# Redesigning an antibody Fv against RaiA

The target is the ribosome-associated translation inhibitor RaiA from Candidatus Doudnabacteria.

Target sequence: MKIAIKGTNLQLTSSIKQYVEEKVGNLDKYLKHVIEAKVELEKDRHHHTGDVMRAEVMLVLGSKILRADASSEDIFASVDLVIPKLKEQISKFKDKRETLKRRGARSAKKKF

Starting heavy (HC) and light (LC) chains, each numbered sequentially: VH: QVQLQESGPGLVAPSQSLSITCTVSGFSLTDYGVNWVRQPPGKGLEWLGMISFNGKIYYNSALKSRLSISKDNSKSQVFLKMNSLHTDDTARYYCARFSYPGPAYWGQGTTLTVSS VL: DIVLTQSPASLSASVGETVTITCRASGNVYNELAWYQQKQGKSPQLLVYYASRLGDGVPSRFSGSGSGTQYSLKINSLQPEDFGSYYCQHLADNPWTFGGGTKLEIK

All structures and binding outcomes here are computed predictions, and none was measured experimentally.

## Trial 1: HC F53R

HC F53, in CDR-H2, rested against E21 and E22 on a target helix. Changing it to arginine was predicted to improve binding. The arginine formed salt bridges with target E21 and D28, and new contacts appeared nearby, including a hydrogen bond from HC T30 to target K29. A long, positive side chain probably suited this acidic patch better than a nonpolar ring. This became the working design.

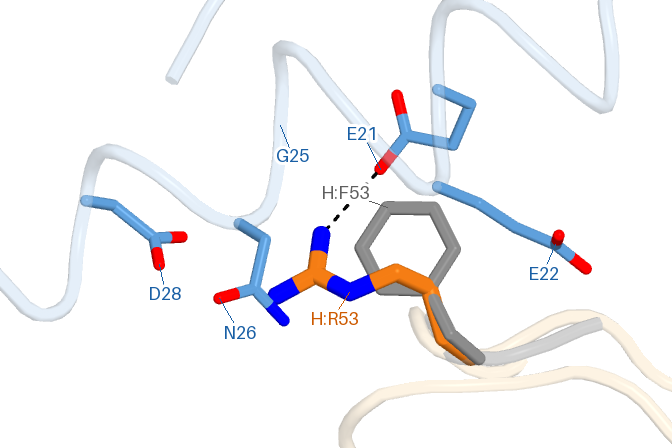
HC F53R near target E21, E22 and D28, with the old side chain gray, the new one orange and target residues blue. These views use one predicted model apiece and draw its polar contacts as dashes; some don't hold up in repeat predictions, and the text doesn't count them.

## Trial 2: LC N94Y

In CDR-L3, LC N94 only grazed target S14, at the start of that helix. With tyrosine there, the modelled interface improved. The ring settled against S14, which also gained hydrogen bonds involving the backbones of LC A92 and LC D93. The larger side chain may have steadied the loop against the target. The change was kept.

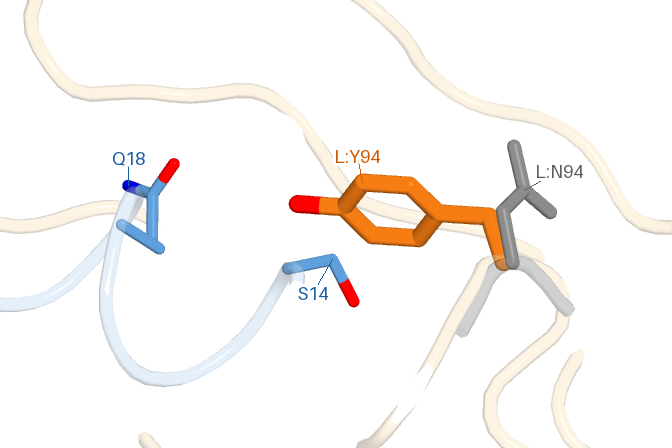
LC N94Y beside target S14 and Q18.

## Trial 3: LC E32Q

LC E32, in CDR-L1, hydrogen-bonded to target T13 and S15. Swapping in glutamine, its neutral counterpart, left predicted binding about the same. Glutamine kept the S15 bond and touched T13 and F76, suggesting that a negative charge was not essential. The working design retained glutamate.

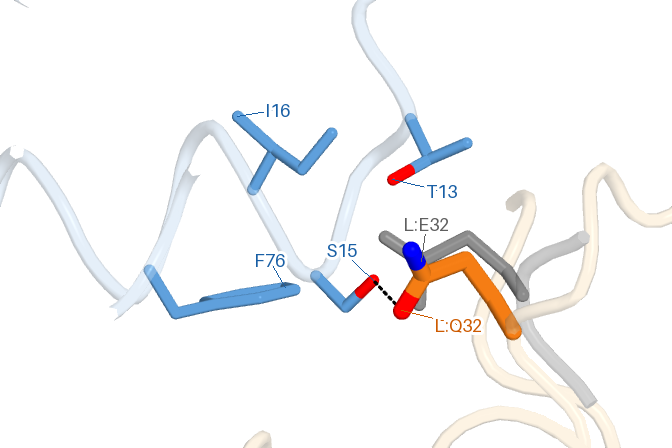
LC E32Q among target T13, S15, I16 and F76.

## Trial 4: HC D31A

HC D31, in CDR-H1, formed a salt bridge with target K29. Trimming it to alanine was predicted to impair binding. Alanine merely brushed target E22 and N26, and the neighboring bond between HC T30 and K29 disappeared too. Leaving the lysine without these partners was the likely cost, and aspartate stayed.

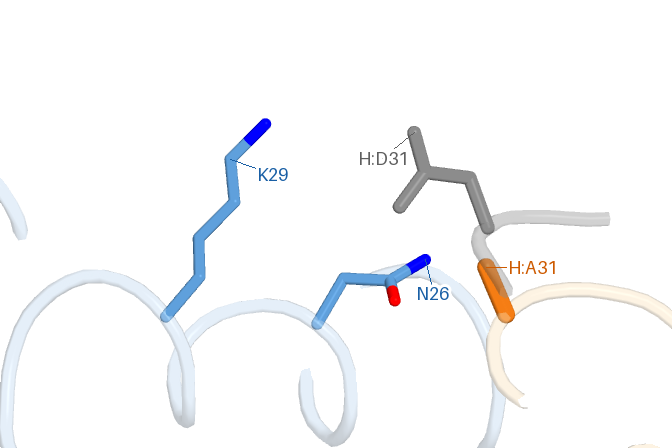
HC D31A near target N26 and K29.

## Trial 5: HC Y100N

In CDR-H3, HC Y100 lay against target F76 and shared a backbone hydrogen bond with target Y19. The modelled interaction held steady when it became asparagine. The smaller residue still reached F76 and traded the Y19 bond for one to S15, so an aromatic ring seemed dispensable. The change was not adopted.

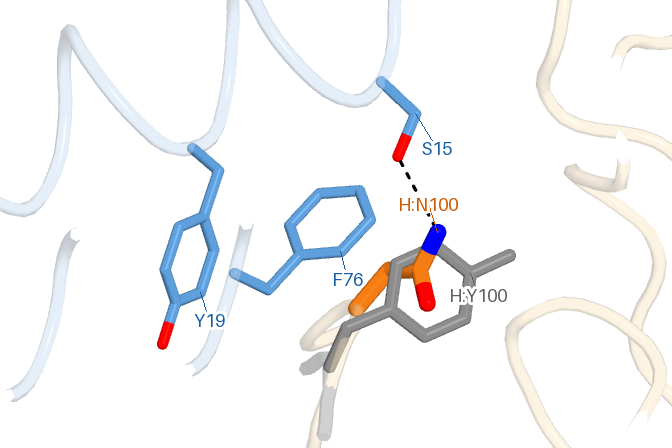
HC Y100N with target S15, Y19 and F76.

## Trial 6: LC Y30D

LC Y30, in CDR-L1, leaned on Q11 in a target loop. Aspartate in its place made little difference to predicted binding. It kept the Q11 contact, although the bond between the LC D93 backbone and target S14 was lost. Touching Q11 apparently did not require a large ring. Tyrosine remained.

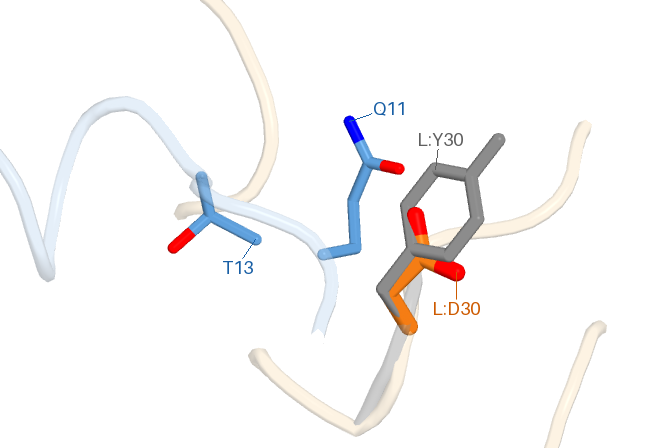
LC Y30D next to target Q11 and T13.

## Trial 7: LC Y94D

LC Y94 sat against target S14. When it was changed to aspartate, the modelled interface deteriorated sharply. Aspartate hardly reached S14, and the bonds that LC A92 and LC D93 had gained in trial 2 vanished. This supported the idea that the ring held the loop in place, and adding a negative charge beside LC D93 may have compounded the loss. The change was discarded.

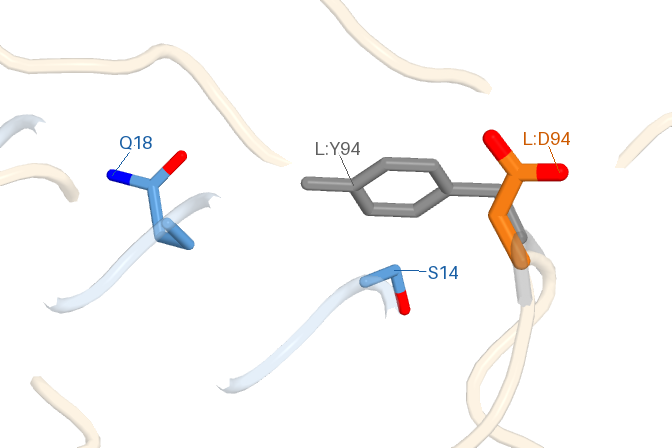
LC Y94D beside target S14 and Q18.

## Trial 8: HC I57T

HC I57, in CDR-H2, had no lasting contact with the target. Predicted binding was essentially unchanged with threonine. The new residue also stayed clear of the target, which probably explains the indifference. The working design kept isoleucine.

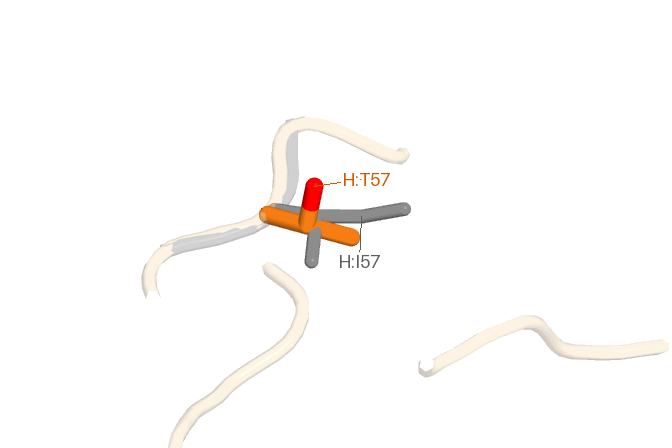
HC I57T, with no target residue close enough to be drawn.

## Trial 9: HC S28R

HC S28, in CDR-H1, made only glancing contact with target K29. Introducing arginine was predicted to diminish binding. Its positive charge ended up close to the lysine's, while HC T30 lost its bond to K29 and HC M50 lost contact with target Q18. Repulsion between like charges was the likely cause, and serine stayed.

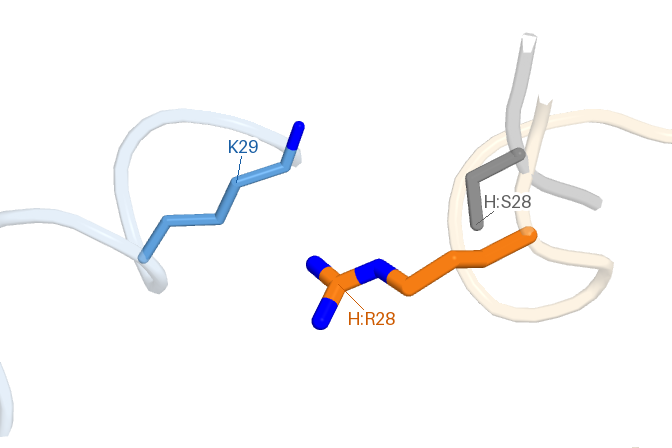
HC S28R next to target K29.

## Trial 10: LC Y30Q

LC Y30, resting on target Q11, was next changed to glutamine. The modelled interaction got weaker. Yet glutamine hydrogen-bonded to Q11 and touched T13 as well. The contacts did not explain the result, and neither did losing the ring, since aspartate had been tolerated. The change was dropped.

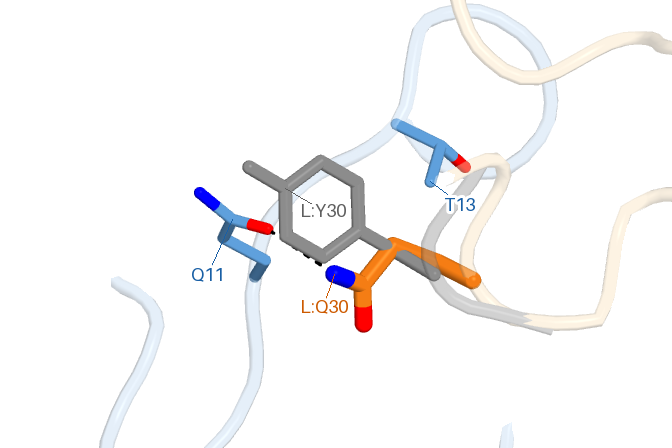
LC Y30Q next to target Q11 and T13.

## Trial 11: HC Y100K and LC A92S

Two changes came together. HC Y100 touched target F76 and had a backbone hydrogen bond with Y19, while LC A92 bonded to target S14 through its backbone. With lysine and serine in their respective places, predicted binding was stronger. Both preserved the old contacts, and HC S99 gained a hydrogen bond to target E22. The contacts offered no clear explanation, and neither change could be credited alone. Both entered the working design.

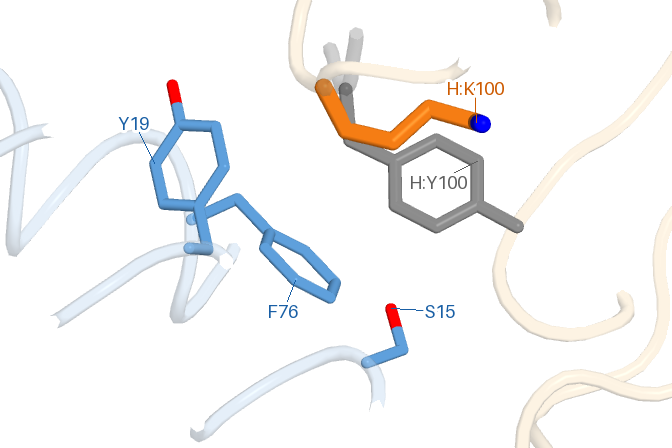
HC Y100K with target S15, Y19 and F76.

## Trial 12: LC S92G

LC S92 held target S14 through backbone hydrogen bonds. Changing it to glycine had no appreciable effect on predicted binding. The same bonds formed without a side chain, suggesting that the backbone did the work here. Serine was retained.

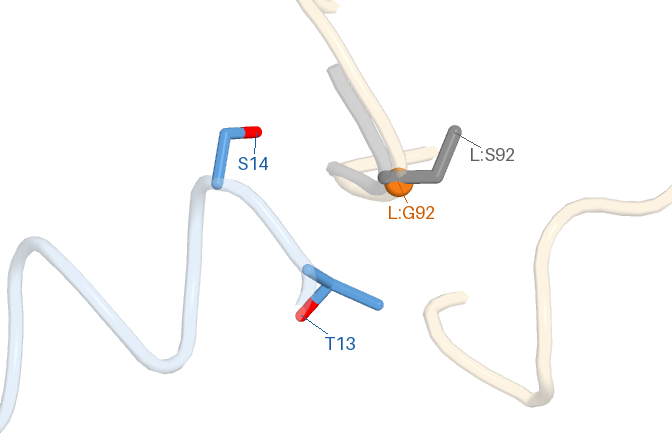
LC S92G near target T13 and S14.

## Trial 13: HC T30N and HC Y32L

In CDR-H1, HC T30 hydrogen-bonded to target K29 and HC Y32 lay against target E22. With asparagine and leucine substituted together, the modelled interface was about as good as before. Leucine still touched E22, but asparagine had no stable contact, and HC S99 lost its E22 bond. HC D31 was still available to pair with K29, which may have cushioned the loss. Neither change was kept.

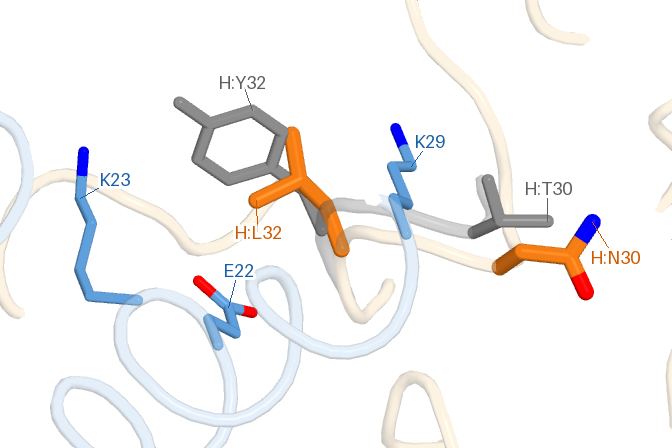
HC T30N and HC Y32L near target E22, K23 and K29.

## Trial 14: LC Y94F

LC Y94, lying against target S14, was changed to phenylalanine, which lacks the hydroxyl. Predicted binding stayed level. The ring still covered S14 and also touched Q18. Set beside the asparagine and aspartate results, this pointed to the ring as the useful feature. The working design kept tyrosine.

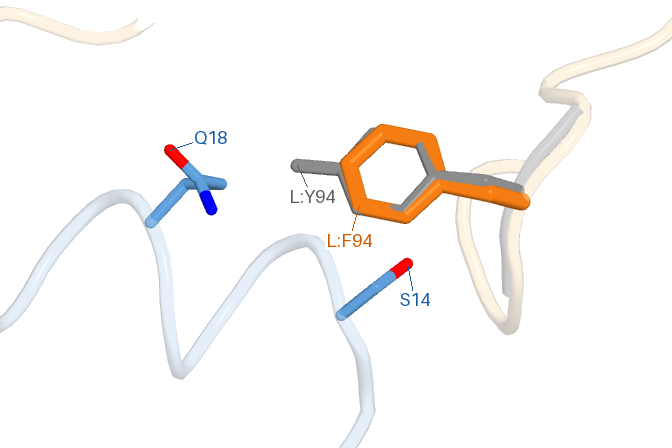
LC Y94F beside target S14 and Q18.

## Trial 15: LC D93T

LC D93 bonded to target S14 through its backbone. Threonine there left the modelled interaction much as it was. The bond survived, as might be expected of one that did not use the side chain. Aspartate stayed in place.

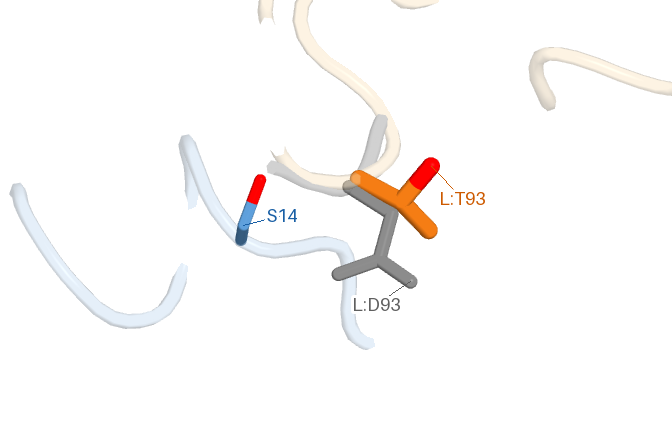
LC D93T near target S14.

## Trial 16: LC W96H

LC W96, in CDR-L3, hydrogen-bonded to target S14 and pressed against both S14 and Q18. A change to histidine was predicted to impair binding. Histidine kept the hydrogen bond but lost the close packing, so tryptophan's broad surface probably mattered as well as its ability to donate a bond. The change was set aside.

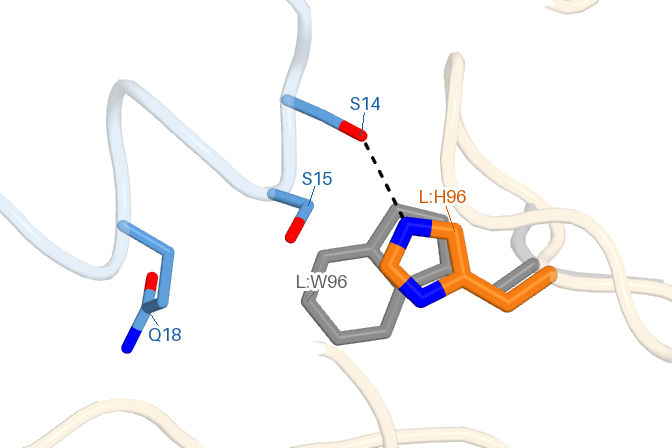
LC W96H facing target S14, S15 and Q18.

## Trial 17: LC Y30F

LC Y30, still in contact with target Q11, was changed to phenylalanine. The modelled interface neither improved nor deteriorated noticeably. The ring stayed on Q11, suggesting that the hydroxyl added little. Farther away, CDR-H3 gave up contacts with target Y19 and E22 and gained one with Q18. Tyrosine was kept.

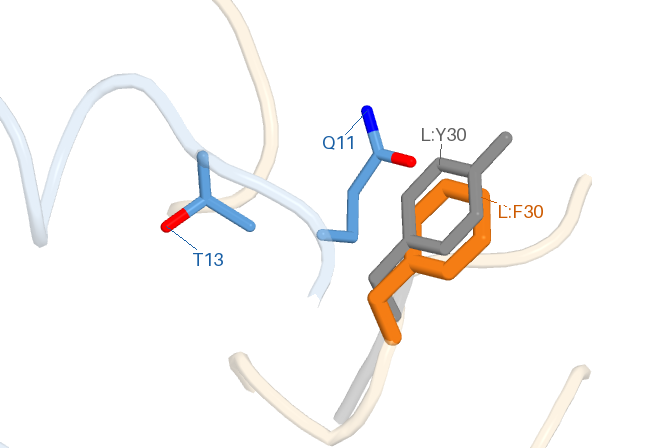
LC Y30F next to target Q11 and T13.

## Trial 18: HC R53Y

HC R53 formed salt bridges with target E21 and D28. Tyrosine in its place gave similar predicted binding. It lay against E21 and E22, as the original phenylalanine had, but also hydrogen-bonded to the E21 backbone. A large side chain with a polar tip may therefore have been enough, even without a charge. Arginine remained.

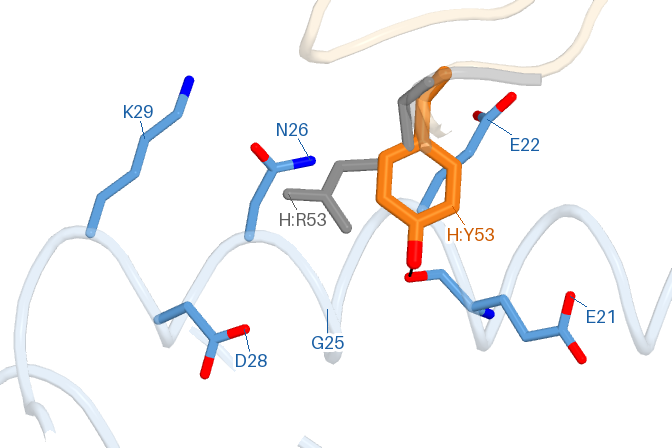
HC R53Y near target E21, E22, G25 and D28.

## The best design

The working design from trial 11 was the best overall, combining HC F53R, HC Y100K, LC A92S and LC N94Y. Its predicted binding was far stronger than that of the starting design, and its interface was modelled with confidence.

Final sequences: VH: QVQLQESGPGLVAPSQSLSITCTVSGFSLTDYGVNWVRQPPGKGLEWLGMISRNGKIYYNSALKSRLSISKDNSKSQVFLKMNSLHTDDTARYYCARFSKPGPAYWGQGTTLTVSS VL: DIVLTQSPASLSASVGETVTITCRASGNVYNELAWYQQKQGKSPQLLVYYASRLGDGVPSRFSGSGSGTQYSLKINSLQPEDFGSYYCQHLSDYPWTFGGGTKLEIK

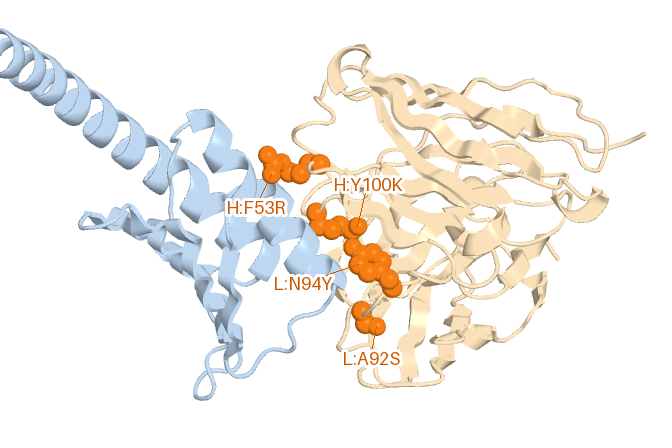
The final complex, with the target pale blue, the binder pale orange and the side chains that differ from the start as orange spheres.

## What RaiA wants from a binder

The predictions favored a close fit around target S14 and Q18. That meant an aromatic ring at LC 94, either tyrosine or phenylalanine, and tryptophan at LC 96. LC 92 and LC 93 bonded through their backbones and tolerated the side-chain swaps tried.

Farther along the helix, the predictions favored matching the local chemistry. Target E21 and D28 suited arginine at HC 53, with tyrosine a comparable alternative, while target K29 called for aspartate at HC 31. There was more freedom at HC 100, where tyrosine, asparagine and lysine all reached target F76, and at LC 32, where glutamate or glutamine could bond to target S15.

The changes to avoid, by these predictions, were aspartate at LC 94 above all, then histidine at LC 96, alanine at HC 31 and a positive charge at HC 28 beside target K29. Glutamine at LC 30 was also disfavored despite its new hydrogen bond, so an extra contact alone was no guarantee of stronger predicted binding.